Designing a nanobody against an Arthrobacter ANTAR domain protein

An arginine sits on one of this target's helices, flanked by a glutamate and a histidine, its long side chain ending in a positive charge. It belongs to an ANTAR domain-containing protein from Arthrobacter, and the binder is a nanobody of 125 residues.

Target sequence: MATRDDPPVPGRDDPAAAHALLDQQRETSRQLQAAVESRDLVGQAKGILMERHSITAEAAFALLQGQSSRRNSRLVDVAEQLIDPGPAERAETRPQRTRL

Starting nanobody: DVQLVESGGGLVQPGGSLRLSCAASGRTFDIIAMGWFRQAPGKEREFVVAIFDNGVTSDAVSLEGRFTISRDNAKNTVYLQINSLRPEDTAVYYCASTEDLLVSFIRDLDEIDYWGQGTLVTVSS

The two are predicted to dock like this:
């Protein structure tokens, strides 16, 4: 008895089921990768806020959450805007409401 | 639009204290951060301290914590408490606000949406 006694894995004996399982695995992998990237961007944005304003990580995260809520935007999208290239590049793409 | 009106400036002696006020009116719900800048004679306007809508504060490290900001939400007013005043604190103090949702903007002169008229603080030598 050189092989395992477990029943066959669903989809191994059925080509259509095997393709469906592979597609599900690919989608799960994409979702996990996106989650990792999102956490990385939020971490970078927190670091920028902590450095620029001399505040704790908790305070920086609270500011990001507040911005996300006010903009009705995902936290990662707020973080990405903060990480954008220097002020000149950001000024080109950011709405500016300057008075006097 | 938002209007900012500073008050409380004046002549003080070294070692004294002063409290500045900045009252906001207009579309105050849209304000994300308020803060103070100052401009000494012959110098560029520089950041002093800010407070965000969630109560977080940020101050310029070079000012050694002598400048404290607070807020009265019921009055849409921020206060700047200046302690242990020195002659180099002599400047026009400006209230500033931003509607921009990114917190780094309140520290950047180019990112300020509204300015007050300024209030003069003179510390006698």
């Amino acid at each position: 008895m050189a092989t395992r006694d477990d029943p066959p894995v669903p989809g191994r004996d059925d080509p259509a089921a095997a393709h469906a399982l592979l597609d599900q695995q690919r989608e799960t992998s994409r979702q996990l990768q996106a989650a990792v990237e999102s956490r990385d961007l939020v971490g970078q944005a927190k670091g920028i806020l902590m450095e620029r304003h001399s505040i704790t990580a908790e305070a920086a995260f609270a500011l990001l959450q507040g911005q996300s809520s006010r903009r009705n935007s995902r936290l990662v999208d707020v973080a990405e805007q903060l990480i954008d290239p220097g002020p000149a590049e950001r000024a080109e793409t950011r709405p500016q409401r300057t008075r006097l | 639009d938002v209007q900012l009106v500073e008050s409380g400036g004046g002549l003080v002696q070294p070692g004294g204290s002063l409290r500045l006020s900045c009252a906001a009116s207009g579309r105050t719900f849209d304000i994300i951060a308020m803060g103070w800048f100052r401009q000494a004679p012959g110098k560029e306007r520089e950041f002093v301290v800010a407070i965000f809508d969630n109560g977080v504060t940020s101050d310029a490290v070079s000012l050694e914590g002598r400048f404290t900001i607070s807020r009265d939400n019921a009055k849409n007013t921020v206060y700047l408490q200046i302690n242990s005043l020195r002659p180099e604190d002599t400047a026009v103090y400006y209230c500033a606000s931003t509607e921009d949702l990114l917190v780094s903007f309140i520290r950047d002169l180019d990112e300020i949406d509204y300015w007050g008229q300024g209030t003069l603080v003179t510390v006698s030598s």

The structures and binding outcomes here are computer predictions, not measurements. Numbering runs sequentially along each chain, with no antibody scheme. Each candidate is compared with the parent sequence, meaning the best design so far. At first that is the starting nanobody, which the model cannot place reliably on the target.

What happens with F52N in the binder's CDR2 loop and I106V in CDR3?

Result: The candidate scores level with the parent sequence, which stays. An aromatic ring becomes a small amide and an isoleucine loses a carbon, but the placement remains too uncertain to read contacts.

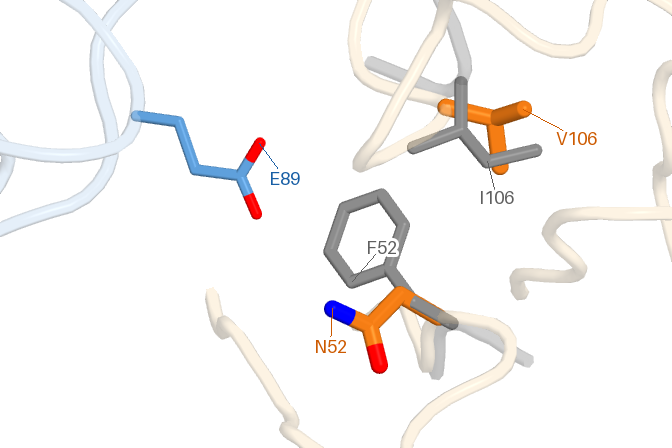
F52N and I106V near target E89, with the old binder laid onto the new pose, old side chains gray, new ones orange and target residues blue. Throughout, dashed lines are the polar contacts of just the one model drawn; the text counts only contacts that most of the models share.

What about I106V paired with L101K, also in CDR3?

Result: The score is about the same, and neither mutation is kept. Contacts do emerge: binder K101 makes backbone hydrogen bonds with target Q67 and R71, and binder V106 grazes target H53. They bring no predicted advantage.

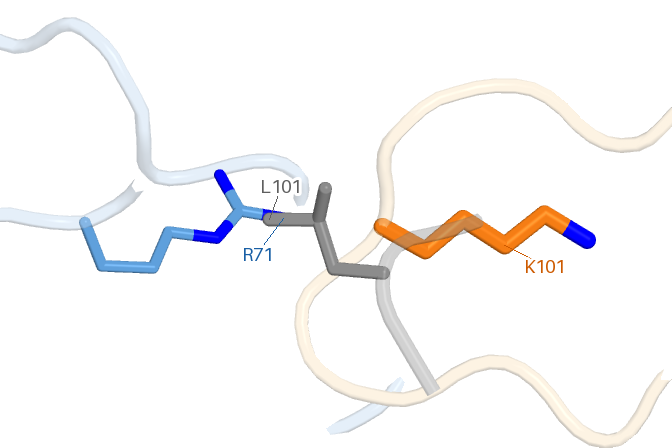
L101K beside target R71, with the old binder laid onto the new pose.

How does F52V in CDR2 fare alone?

Result: It scores below the parent sequence and is dropped. Valine stays hydrophobic but gives up the ring. With no dependable pose before or after, contacts cannot explain the decline.

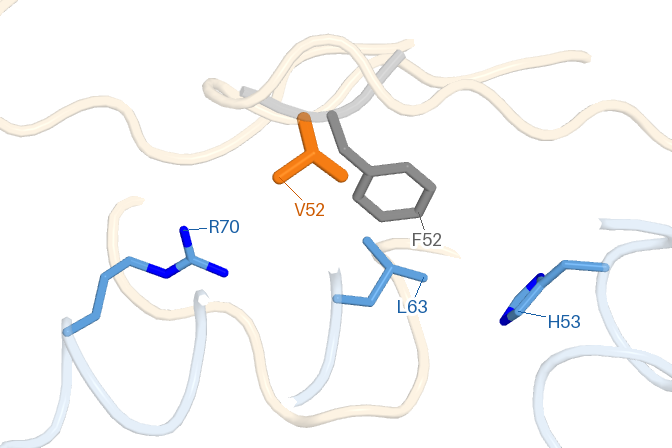
F52V with target H53, L63 and R70.

What do L101W and V103I do in CDR3?

Result: The score holds steady and the parent sequence stays. Both hydrophobic side chains grow, yet the extra bulk does not settle the nanobody onto a site.

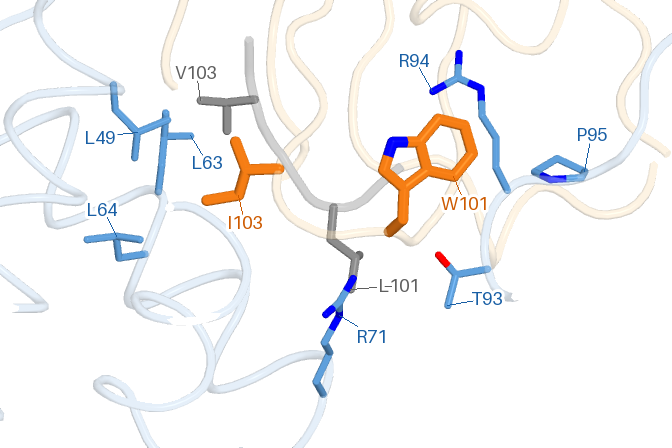
L101W and V103I near target L49, L63, R71 and R94, with the old binder laid onto the new pose.

What follows from reversing a CDR3 charge with D110R?

Result: This one also scores level and is set aside. The pose is as uncertain with arginine as with aspartate.

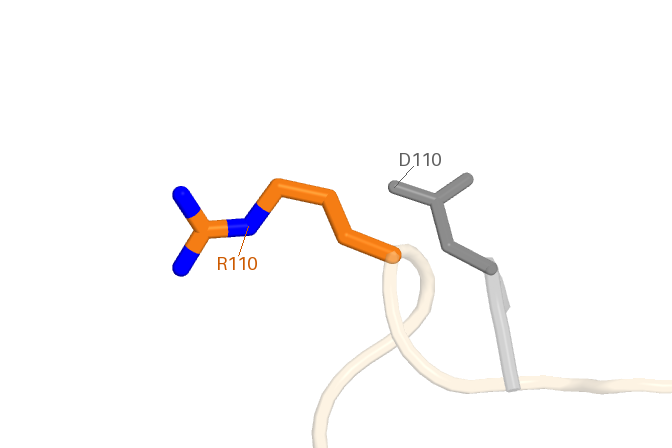
D110R, with no target residue near enough to draw.

How about V56L in CDR2 with F105K in CDR3?

Result: The pair scores below the parent sequence and is discarded. One hydrophobic side chain lengthens, and an aromatic one becomes charged. Without a trustworthy pose, neither can be singled out.

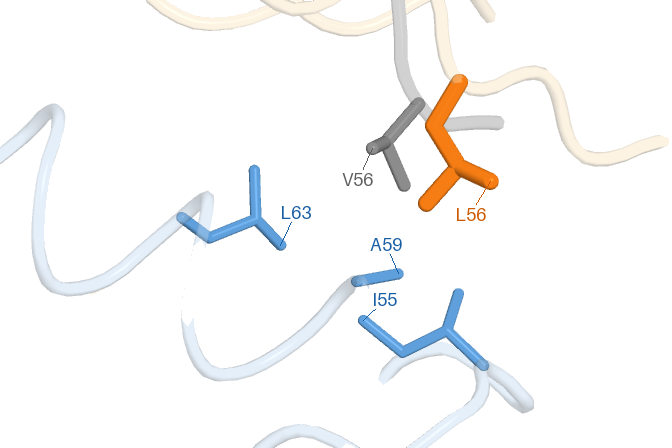
V56L with target I55, A59 and L63.

What does F29S do in CDR1?

Result: It scores far above the parent sequence and replaces it. The nanobody now has a readable pose, with CDR3 against target R52 and H53, but the small polar serine makes no consistent contact itself. The effect is presumably indirect, perhaps through the shape of the binder's loops.

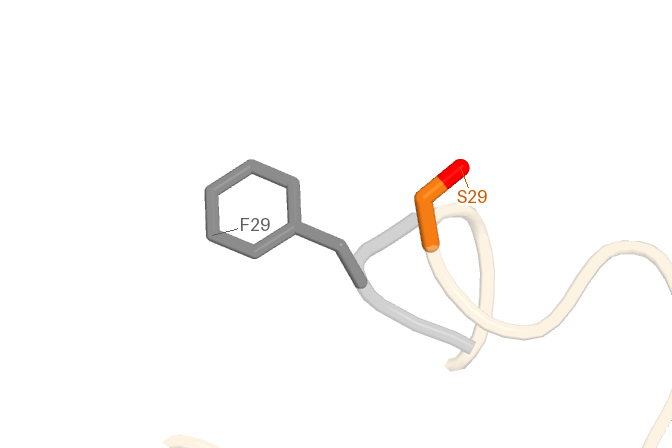
F29S, with no target residue within drawing range.

Where do L102Y and I106R in CDR3 take the design?

Result: The candidate scores above the parent sequence, and both mutations carry forward. Binder L102 rests against target R52 and L82, with a backbone hydrogen bond to R52. Tyrosine keeps all that, reaches target I48 and R90, and adds another hydrogen bond to R52. Binder R106 retains the isoleucine's contact with target H53 and extends to S54.

Elsewhere, binder D100 gains a salt bridge to target R94, binder R107 comes close to the like-charged target R52, and binder N54 loses its hydrogen bond to the backbone of target A62. A ring with a hydroxyl plausibly suits this mix of hydrophobic side chains and arginines, though the two mutations share the credit.

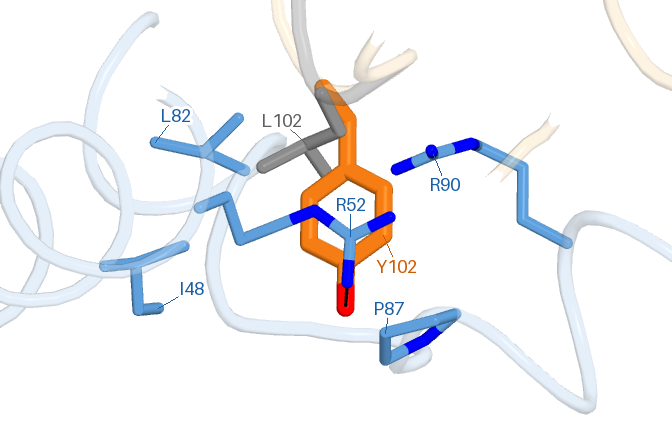
L102Y among target I48, R52, L82 and R90.

What if two CDR3 charges become neutral, through R107N and D108N?

Result: The score falls below that of the parent sequence, which stays. Binder R107 and D108 form salt bridges with target E51 and R52 respectively, and the asparagines lose both, although the repulsion between binder R107 and target R52 goes too. Binder E111 switches its salt bridge from target R94 to R52, binder S29 gains a backbone hydrogen bond with target R70, and binder V56 leaves target I55. Losing both complementary charges is a likely cause.

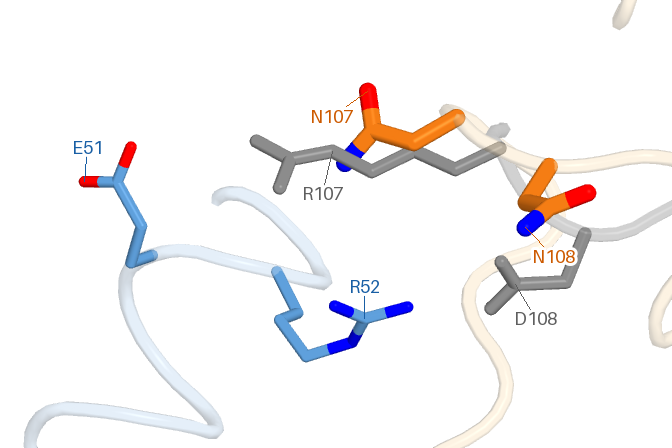
R107N and D108N opposite target E51 and R52.

How do I32V in CDR1 and T57L in CDR2 compare?

Result: Together they score above the parent sequence and are adopted. Binder V32 lies against target R70 as the isoleucine does, and L57 brushes target I55, where threonine has no lasting contact. Meanwhile binder V56 loses its packing with target I55, binder S104 its packing with target R52, and binder S58 its hydrogen bond to the backbone of target H53. The contacts do not explain this gain.

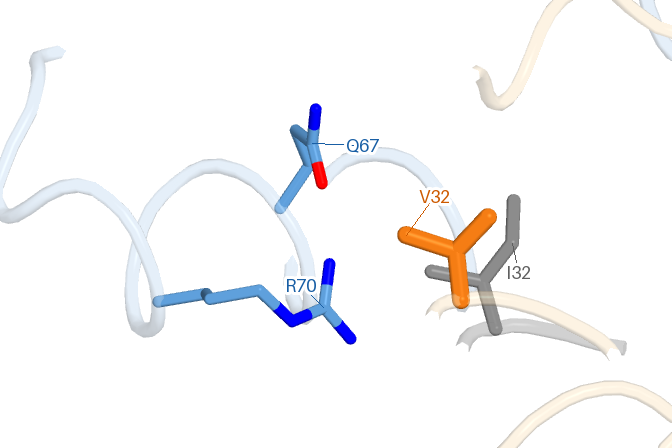
I32V beside target Q67 and R70.

What comes of S58N in CDR2 with Y102E in CDR3?

Result: This candidate scores far below the parent sequence and is dropped. Binder position 58 skims target H53 either way. Binder Y102, however, nestles among target I48, R52, L82, R94 and R97, while glutamate keeps only the backbone hydrogen bond to R52, and the pose moves. A negative charge might seem suited to these arginines, but it apparently cannot replace the ring's broad surface. That remains an inference, since S58N comes along too.

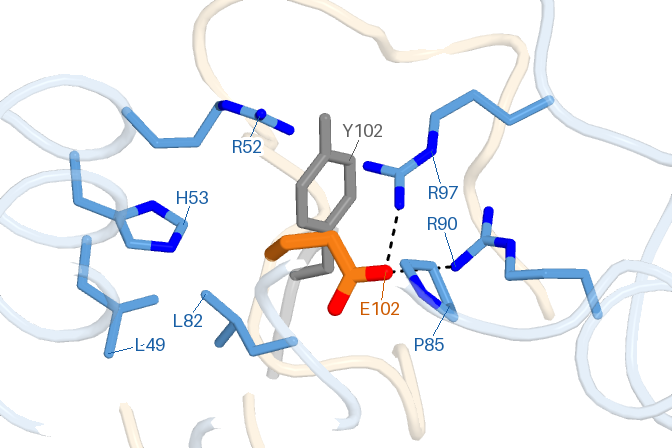
Y102E with target L49, R52, H53, L82 and R97.

What does V56K do in CDR2?

Result: It scores about even with the parent sequence and is not kept. Valine leans on target A59, whereas lysine finds no regular partner. Binder Y102 and S104 each lose a hydrogen bond to target R52, and binder D100 gains a salt bridge to target R97. The small hydrophobic contact seems dispensable.

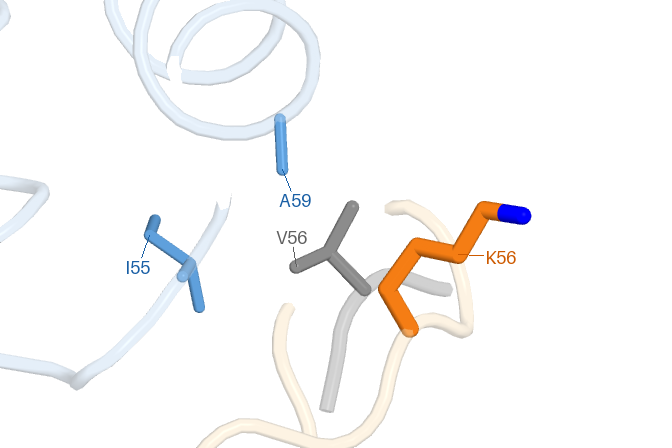
V56K near target I55 and A59.

And N54I in CDR2 with D108Q in CDR3?

Result: The score is little changed, so the parent sequence stands. Binder N54 only grazes target A62 and L63, while isoleucine sits against A59 and L63. Binder Q108 trades the salt bridge with target R52 for a hydrogen bond. Binder V56 regains target I55, binder D113 pairs with target R97, and binder S104 loses its bond to the backbone of target R52. Gains and losses may cancel.

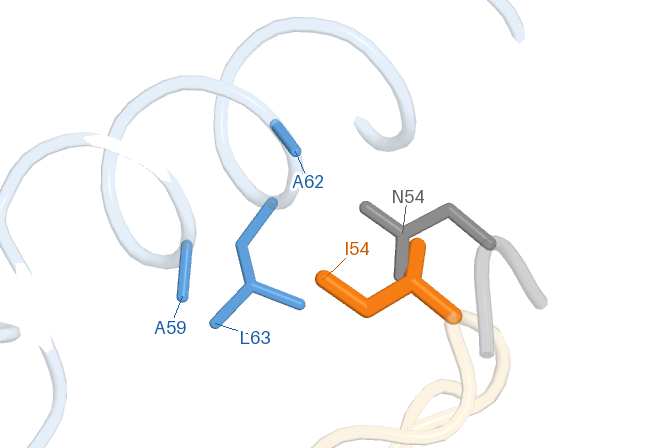
N54I with target A59, A62 and L63.

What happens when D59G removes a CDR2 side chain?

Result: It scores level and is left behind. Aspartate lightly contacts target H53 and S54, and glycine only H53, while binder D113 gains a salt bridge to target R94. Position 59 looks peripheral.

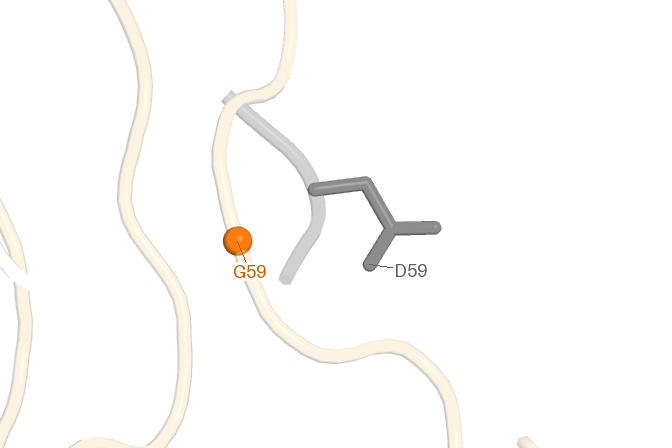
D59G, with no target residue close enough to show.

How does the shorter acid of E111D fare in CDR3?

Result: The candidate scores alongside the parent sequence, which stays. Glutamate forms a salt bridge with target R94, but aspartate makes only a glancing contact. The bridge may matter little because binder D100 also pairs with that arginine.

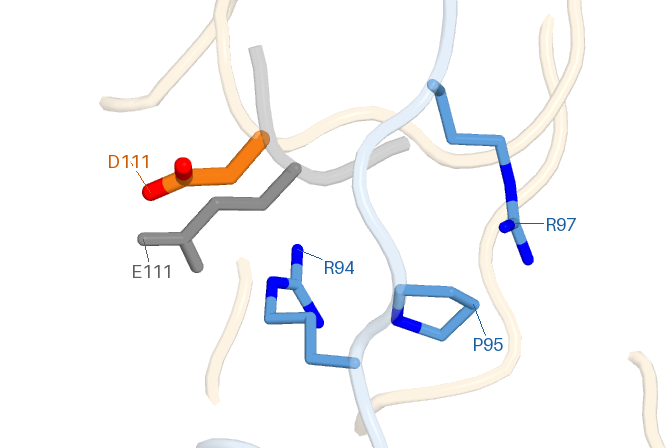
E111D near target R94, P95 and R97.

What about the CDR1 reversal S29F, together with V103T in CDR3?

Result: The score is much the same, and neither is adopted. Binder position 29 skims target R70, and position 103 skims target H53 and R94, before and after. Binder D59 gains a hydrogen bond to target S54. So the serine that helps so much earlier does not appear essential in this background, at least alongside V103T.

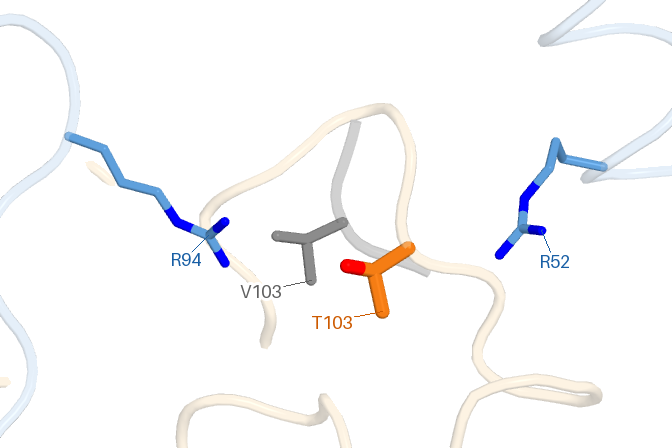
V103T beside target R52 and R94.

What does lengthening an acid with D30E do in CDR1?

Result: It scores on a par with the parent sequence and is not kept. Both acids only brush target R70, so the extra reach makes no salt bridge there. Binder D113 gains one with target R94, without evident benefit.

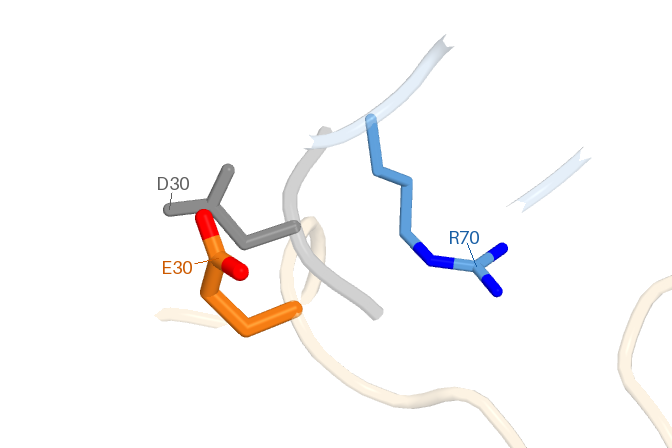
D30E near target R70.

The best design overall carries F29S, I32V, T57L, L102Y and I106R. It scores far above the starting nanobody, and its predicted interface is moderately confident.

Final nanobody: DVQLVESGGGLVQPGGSLRLSCAASGRTSDIVAMGWFRQAPGKEREFVVAIFDNGVLSDAVSLEGRFTISRDNAKNTVYLQINSLRPEDTAVYYCASTEDLYVSFRRDLDEIDYWGQGTLVTVSS

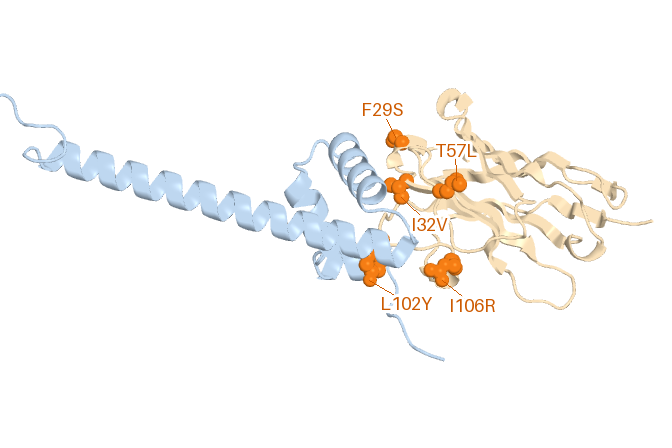
The final complex, target pale blue and binder pale orange, with side chains that differ from the start as orange spheres.

The predictions favor a CDR3 built around target R52. Binder Y102 hydrogen bonds to it and spreads across target I48, L82, R94 and R97, suggesting that this position needs a large ring with a polar tip. Binder S104 bonds to the backbone of target R52, and binder R107 and D108 complement target E51 and R52. Acids at binder positions 53, 100 and 111 meet target R70 and R94, though the bridge from 111 seems optional.

Hydrophobic side chains carry the other side of the modelled interface: binder F52 against target H53 and L63, binder L101 against target L63 and Q67, and binder V32 against target R70. Binder positions 30, 56 and 59 tolerate the mutations tried alone. The predictions argue against replacing the ring at 102 with an acid or neutralizing 107 and 108 together. More tentatively, they also disfavor valine at 52 and the V56L and F105K pair, both tested before the nanobody has a reliable pose.